The target is a GntR-type helix-turn-helix regulatory protein from Desulfovibrionaceae. The site lies mostly on helices toward its C-terminal end, where charged side chains mingle with nonpolar ones.

Target sequence: MSKKEQALKQLGQIIMDLELKAGDRLPSERKLATKLGVSRNTLHGILHSLEARGLLKIRPGSGCYLRVRISGLQDNPLDITLSPEKVVADQLEAAYMLLPMVAEHAASHIGERQLDELKRCSVDISRSIFQKSPELVWNESLTYFRLMAMGTGNDFLVRTVEQICSCDMAAYDIFFTLEREEREAIFADHIKLLHALRARDEEWAKAITENFFLRMCSILEERENITMTDVVYRALRERAEQNGGEDA

The binder is a nanobody, numbered sequentially along its chain rather than by an antibody scheme.

Starting sequence: QVQLQESGGGLVQPGGSLRLSCAASGFTFRIQSVGWFRQAPGKEREFVAASNLKDGSTNYADSVKGRFTISTDNAKNTVYLQMNSLNSGDTAVYYCAADWVYIKYPDYAEFYGYWGQGTQVTVSS

Structure prediction before any mutation:
């Protein structure tokens, strides 16, 4: 492990130990360099690398600020080999593959209290989408899918959904690029899903959830030049071919 | 990006007919559900007709059954609403709506993700 890699791992641990959240200020460069056992030049290079990846914001004369919540998902929480675009693509693949089955299962198990909570969550999502509050949109989407997963009565499904939906990456800025029509379509998906769950319609709940994540993939690929995974591209192609080629 | 554009509205006498068209473009996925809604001045938007492109089924509001017919031309990505035997109660702005997913309850406007701008239909003597 290189000296830079060791310092990066230690920096990630410091951020976690201090319980820093998005928007919080890091300790001074002088203090960080001392704690990490590196020169100020080496630390400066590390911080600029993290800023280039969207994890930090360096404000000259003011300090260095965390832009994302650091997760314990990886051995090194500041793994700079992953781009925000790659993380988003992987997250959306996992969501597309797994959350539709959770929705299908929830449709047969969810209770009235959880349905009422989902309805309230749908209102919050609508407010956040139309007020351009991307941090709130993602947190409310996490809440929505977590509440849905709780409806299965299976704690492992809840934790799995939480893991997939725990994204504090710079990808939040991507949600600012959504057009009004796309934001309305996203809200309609949540409303449809709530009705499918209330109606105990497993097949419809699954289909709505598949469509939601494929829609997000399509928007992000088109608008943000994010390369999606082979699974996602195959699913998008299959949906296009269902309409275009079957009469031949 | 998906765009829906209605045409064919206008002024018509009671008992007359109109044919509305809705052209769909810019879609990444094939549209699975299409519908027509209308809104009269001072009233809430109401369901008129819907078609499920997966199984070919159609649904109509009671107030238009037997008078209105929804149809599609998949080669042209166009949805039609044939309106016959028009009366003053049919005066409204007519909206085309669509979605990528089959909609099990097609009379719920909030289930449609994409909407046209509307075309005015006026029935007057």
């Amino acid at each position: 492990m290189s000296k830079k890699e060791q310092a990066l791992k230690q920096l990630g641990q410091i951020i976690m130990d201090l319980e820093l959240k998005a928007g919080d200020r890091l300790p001074s460069e002088r203090k960080l360099a001392t704690k990490l056992g590196v020169s100020r030049n080496t630390l400066h290079g590390i911080l600029h690398s993290l800023e280039a990846r969207g994890l930090l914001k360096i404000r000259p004369g003011s300090g260095c600020y965390l832009r994302v919540r650091i997760s314990g998902l990886q051995d090194n929480p500041l793994d700079i080999t992953l781009s925000p675009e790659k993380v988003v693509a992987d997250q959306l693949e996992a969501a597309y593959m797994l959350l539709p089955m959770v929705a299908e299962h929830a449709a047969s198990h969810i209770g009235e209290r959880q349905l009422d909570e989902l309805k309230r969550c749908s209102v919050d999502i609508s407010r956040s989408i139309f007020q351009k509050s991307p941090e709130l949109v993602w947190n409310e989407s996490l809440t929505y899918f977590r509440l849905m997963a709780m409806g299965t009565g299976n704690d492992f499904l809840v934790r799995t959904v939480e893991q997939i939906c725990s994204c504090d990456m710079a990808a939040y800025d991507i949600f600012f690029t959504l057009e009004r029509e796309e934001r309305e379509a996203i809200f309609a998906d949540h409303i449809k899903l709530l009705h499918a769950l209330r109606a105990r319609d497993e097949e419809w709940a699954k289909a709505i959830t598949e469509n939601f994540f494929l829609r997000m993939c399509s928007i992000l690929e088109e608008r943000e030049n994010i390369t999606m995974t082979d699974v996602v591209y195959r699913a998008l192609r299959e949906r296009a071919e269902q309409n275009g080629g079957e009469d031949a | 990006q998906v765009q829906l554009q209605e045409s064919g509205g206008g002024l018509v006498q009671p008992g007359g007919s109109l044919r509305l068209s809705c052209a769909a473009s810019g879609f990444t996925f094939r549209i699975q559900s299409v519908g027509w809604f209308r809104q009269a001045p001072g009233k809430e938007r109401e369901f008129v007709a819907a078609s499920n492109l997966k199984d070919g089924s159609t649904n109509y509001a009671d107030s238009v059954k037997g008078r209105f017919t929804i149809s599609t031309d998949n080669a042209k990505n166009t949805v039609y609403l044939q309106m016959n035997s028009l009366n003053s109660g049919d005066t409204a702005v007519y909206y085309c709506a669509a979605d990528w997913v089959y909609i099990k309850y097609p009379d719920y406007a909030e289930f449609y993700g994409y909407w046209g701008q509307g075309t005015q239909v006026t029935v007057s003597s």

Every structure and every change in binding described here is computed, and none is confirmed by experiment. The starting design, which has no reliable modelled placement on the target, serves as the first running best.

## Variant 1

What does I103->G do in the binder's CDR3?

Prediction: binding is weaker. Neither version docks convincingly, so contacts cannot explain the cost of removing this side chain.

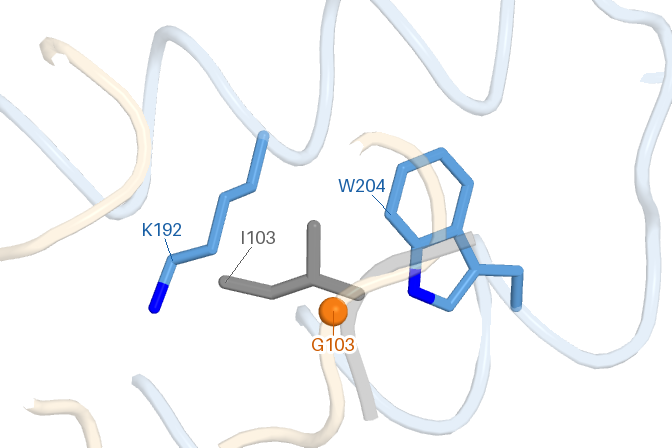
I103->G near target K192 and W204, with the old side chain gray, the new one orange and target residues blue. Dashes in these pictures mark polar contacts in a single prediction; a bond that most other predictions lack is treated as absent in the text.

## Variant 2

How does the binder respond to Q32->R, which adds positive charge to CDR1?

Prediction: the variant is inferior by the score. Its position on the target remains uncertain, leaving no trustworthy contacts to compare.

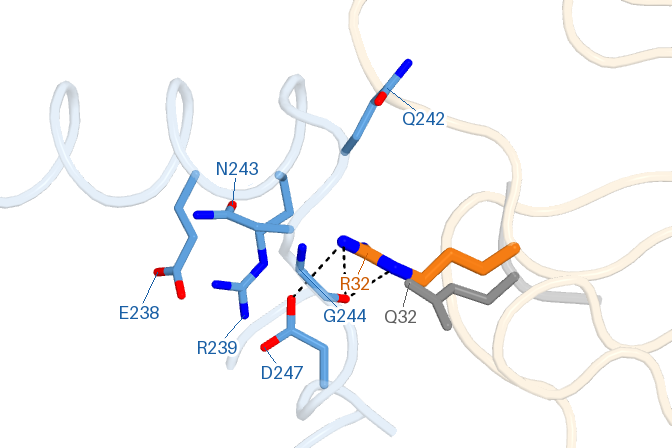
Q32->R with target E238, R239, Q242 and N243.

## Variant 3

What follows from K104->Y in the binder's CDR3?

Prediction: this is a poorer predicted binder. An aromatic ring replaces a charge, but without a dependable pose for either version, the cause is unclear.

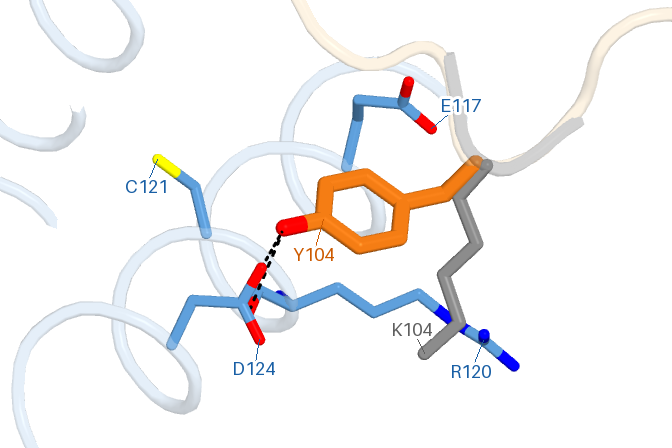
K104->Y with target E117, R120, C121 and D124, the old binder laid onto the new pose.

## Variant 4

What happens when W100->G removes a large ring from CDR3?

Prediction: binding is stronger, and this becomes the running best. The nanobody now settles into a credible pose, with its G100 just brushing target N211. Glycine adds almost no contact itself, so it probably helps by making room or letting the loop bend.

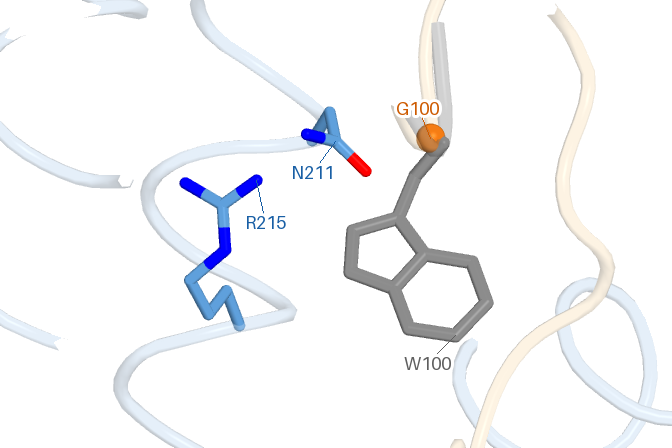
W100->G with target N211 and R215.

## Variant 5

How does K104->W fare on this new background?

Prediction: binding is much weaker. In the running best, binder K104 forms a salt bridge with target D201 and lies against target W204. With tryptophan, the pose becomes unreliable. Lysine likely suits this spot because it offers both a hydrocarbon stem for the ring and a positive tip for the acid, a pairing that aromatic residues lack.

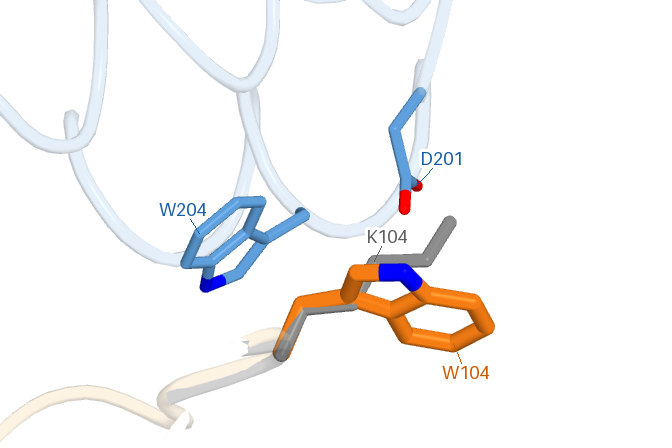
K104->W with target D201 and W204, the variant laid onto the earlier design's pose.

## Variant 6

What is the effect of Y112->R, further along CDR3?

Prediction: the variant is far inferior by the score. Binder Y112 only grazes target A188, yet arginine leaves no convincing pose. So light a contact does not explain the loss, though the ring may support the loop's shape.

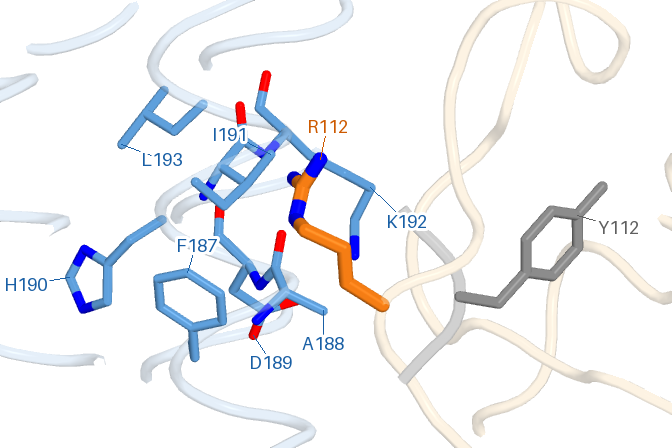
Y112->R with target A188, D189, I191 and K192, the variant laid onto the earlier design's pose.

## Variant 7

How do T28->L in CDR1 and G100->I in CDR3 act together?

Prediction: they make a much poorer predicted binder. Binder T28 hydrogen-bonds to target S218 and G100 sits lightly by target N211, whereas the variant has no secure placement. Leucine lacks the hydroxyl and isoleucine restores bulk at position 100, so either could be responsible.

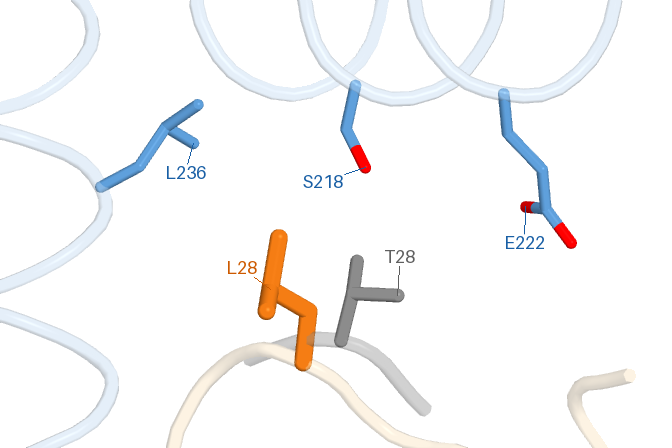
T28->L with target S218, E222 and L236.

## Variant 8

What comes of pairing I103->T with Y112->R in CDR3?

Prediction: binding is far weaker. Binder I103 makes glancing contact with target K192 and W204, as Y112 does with A188, and the variant no longer docks reliably. Y112->R does this alone, so the threonine's own effect is unknown.

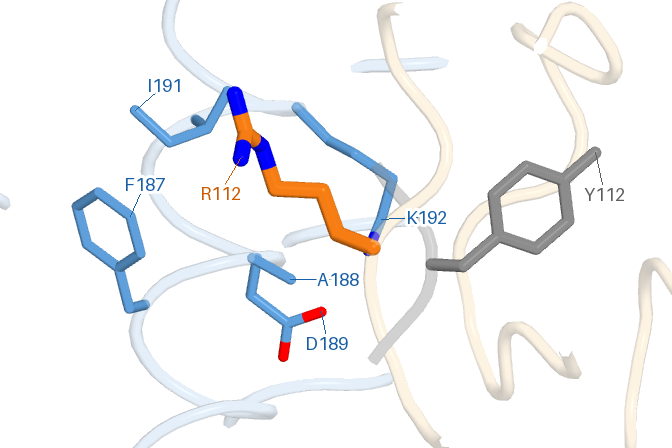
Y112->R with target A188, I191 and K192, the variant laid onto the earlier design's pose.

## Variant 9

What does an acid at the end of CDR3, G113->D, bring?

Prediction: the result is greatly inferior by the score. Binder G113 skims target E181, E184, A185 and A188, while the aspartate version has no dependable pose. A new side chain may crowd this helix, and its charge may repel the two glutamates.

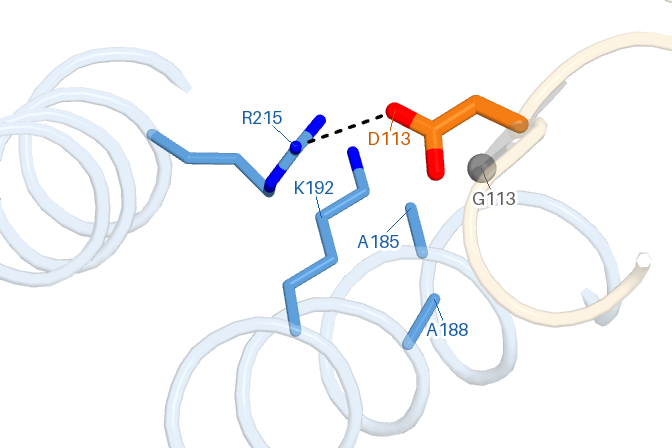
G113->D with target A185, A188, K192 and R215.

## Variant 10

How does R30->L, trading charge for a nonpolar side chain in CDR1, turn out?

Prediction: binding is much stronger, giving a new running best. Binder R30 rests against target Q242 and shares a backbone hydrogen bond with target R239. L30 still bonds to R239 through its backbone but leans on target R215. Leucine plausibly suits an arginine-rich patch because it can cover an arginine's hydrocarbon stem without adding like charge.

Nearby contacts also shift. Binder F27 now packs against target S218 and E222, and binder F29 moves from R239 to A240. Hydrogen bonds from binder T28 to S218 and from binder Y114 to R215 disappear, so the gain may reflect a reseating of the whole loop.

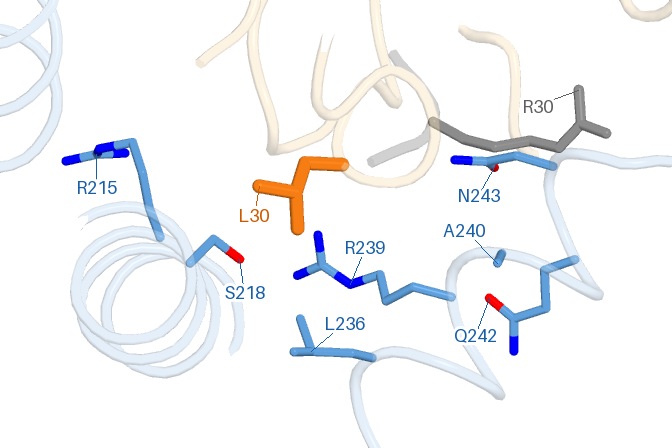
R30->L with target R215, R239 and Q242.

## Variant 11

What results from F29->Y in CDR1 together with Y112->W in CDR3?

Prediction: the pair yields a better predicted binder, and both replacements are carried forward. Like F29, binder Y29 nestles against target L236 and A240 and makes a backbone hydrogen bond to N243, but it also hydrogen-bonds to target S218. Binder W112 grazes A188 as tyrosine does, and I103 gains packing against target K192. The added hydroxyl is an appealing explanation, but neither replacement is tested alone.

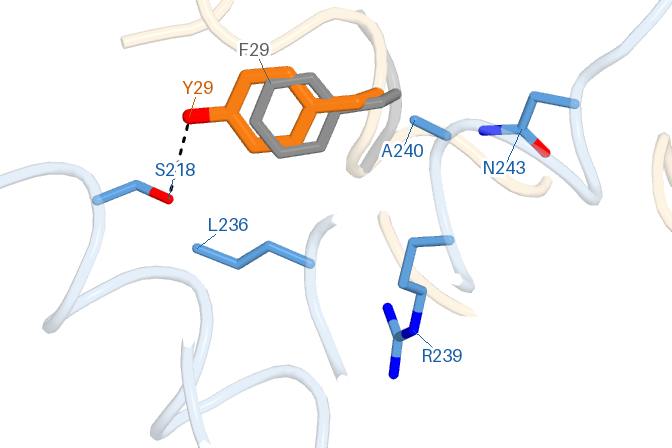
F29->Y with target S218, L236, A240 and N243.

## Variant 12

What difference does a small polar side chain, G100->S, make to CDR3?

Prediction: binding is weaker. In the running best, binder G100 makes a backbone hydrogen bond to target R239. S100 bonds to target R215 instead, and binder I103 loses its packing on K192. Even a small side chain seems to nudge the loop out of place.

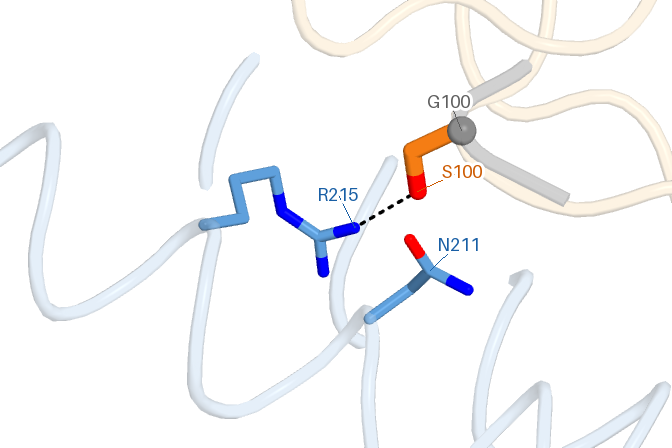
G100->S with target N211 and R215.

## Variant 13

And what of an aromatic ring there, G100->Y?

Prediction: the variant is far inferior by the score. Binder Y100 lies on target R215 and lacks glycine's backbone bond to R239. Binder L30 shifts from R215 to R239, and Y29 loses its bond to S218. The ring appears to take the space that leucine uses, disturbing CDR1. Every side chain tried at position 100 is consistent with a preference for glycine.

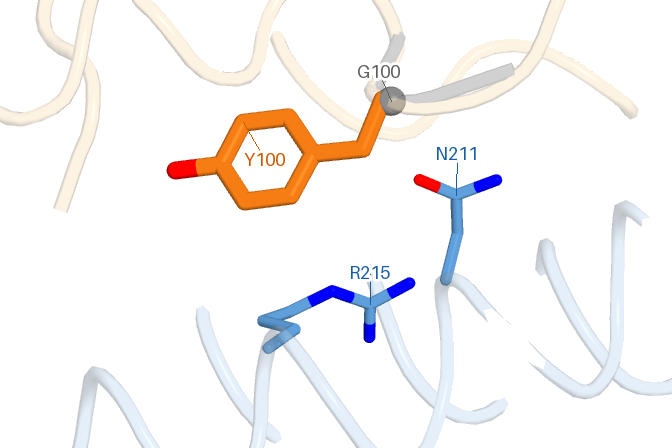
G100->Y with target N211 and R215.

## Variant 14

How does a larger ring, Y102->W, affect CDR3?

Prediction: binding is essentially unchanged, so the running best keeps tyrosine. Both binder residues pack against target W204 and make a backbone hydrogen bond to it. Tryptophan also reaches target E203 and A207, but the extra contact brings no clear benefit.

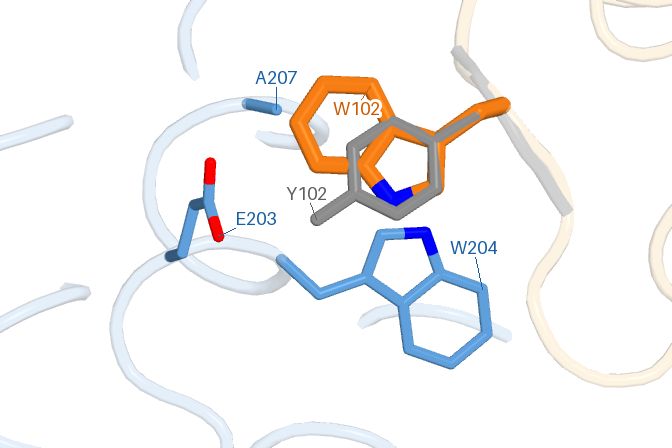
Y102->W with target E203, W204 and A207.

## Variant 15

Does D55->V in the binder's CDR2 matter?

Prediction: the variant is about level by the score and is not carried forward. Neither residue makes lasting contact with the target, which probably explains the indifference.

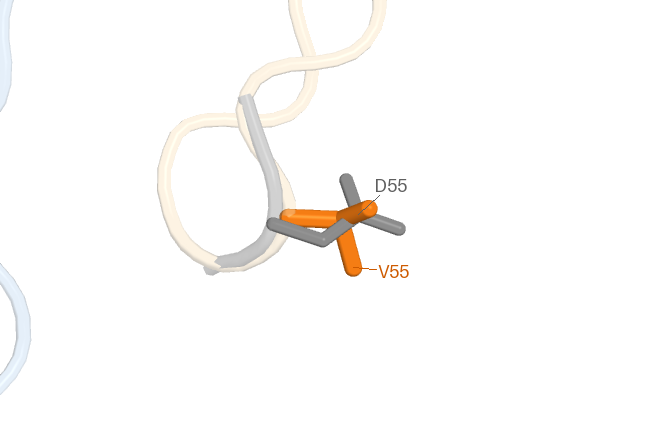
D55->V, with no target residue close enough to be drawn.

## Variant 16

What do two tyrosines in CDR1, I31->Y and Q32->Y, produce?

Prediction: this is a much poorer predicted binder. Binder position 31 keeps its backbone bond to target N243. Where Q32 only skirts target R239 and Q242, Y32 packs against R239 and N243 and hydrogen-bonds to Q242. Binder Y114 also regains its bond to R215.

However, binder F27 loses its packing on target S218 and I219, and Y29 loses A240. The new contacts may pull CDR1 away from a more valuable fit, though the two replacements cannot be judged separately.

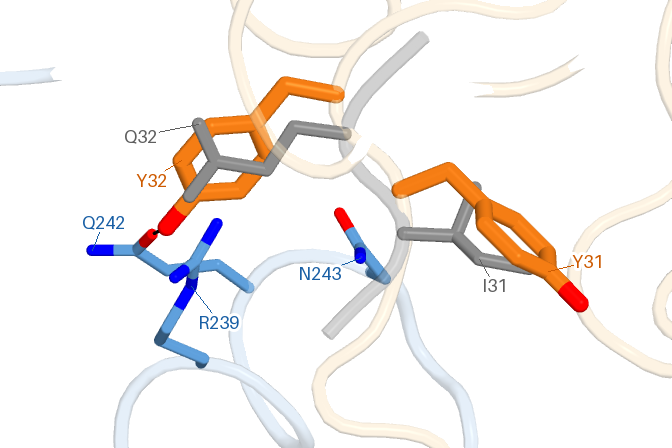
I31->Y and Q32->Y with target R239, Q242 and N243.

## The overall best

Variant 11 is the overall best, carrying F29->Y, R30->L, W100->G and Y112->W. Its predicted binding is far stronger than that of the starting design, and its interface is modelled with confidence.

Final sequence: QVQLQESGGGLVQPGGSLRLSCAASGFTYLIQSVGWFRQAPGKEREFVAASNLKDGSTNYADSVKGRFTISTDNAKNTVYLQMNSLNSGDTAVYYCAADGVYIKYPDYAEFWGYWGQGTQVTVSS

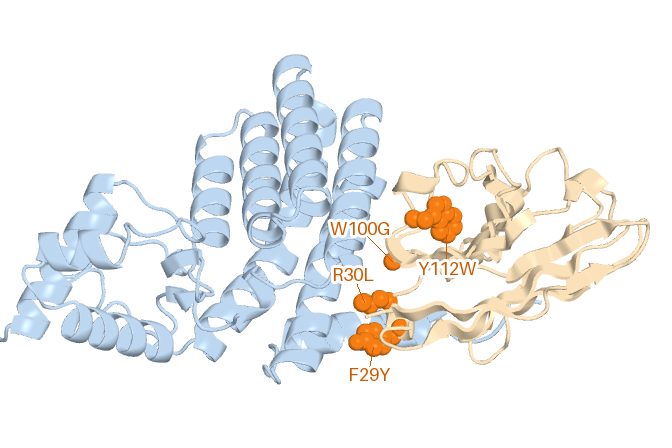
The final complex, with the target pale blue, the binder pale orange and side chains that differ from the start as orange spheres.

## What this target wants

The predictions favor an interface carried by CDR1 and CDR3. In CDR1, they favor aromatic and nonpolar side chains: binder F27 against target S218, I219 and E222, Y29 against L236 and A240 with a hydrogen bond to S218, and L30 on R215. The backbones of binder residues 29 and 31 bond to target N243.

In CDR3, they favor glycine at 100, an aromatic ring at 102 beside target W204, and lysine at 104 to pair with target D201. The model also places binder V101, I103 and F111 around target K192, which forms a salt bridge with binder D99, and binder Y105 and F111 against W204. Of these supporting residues, only I103 is varied.

The predictions argue against the side chains tried at binder position 100, aromatics at 104, arginine at 30 or 112, aspartate at 113, and paired tyrosines at 31 and 32. Added contacts appear worthwhile only when the existing fit of both loops survives.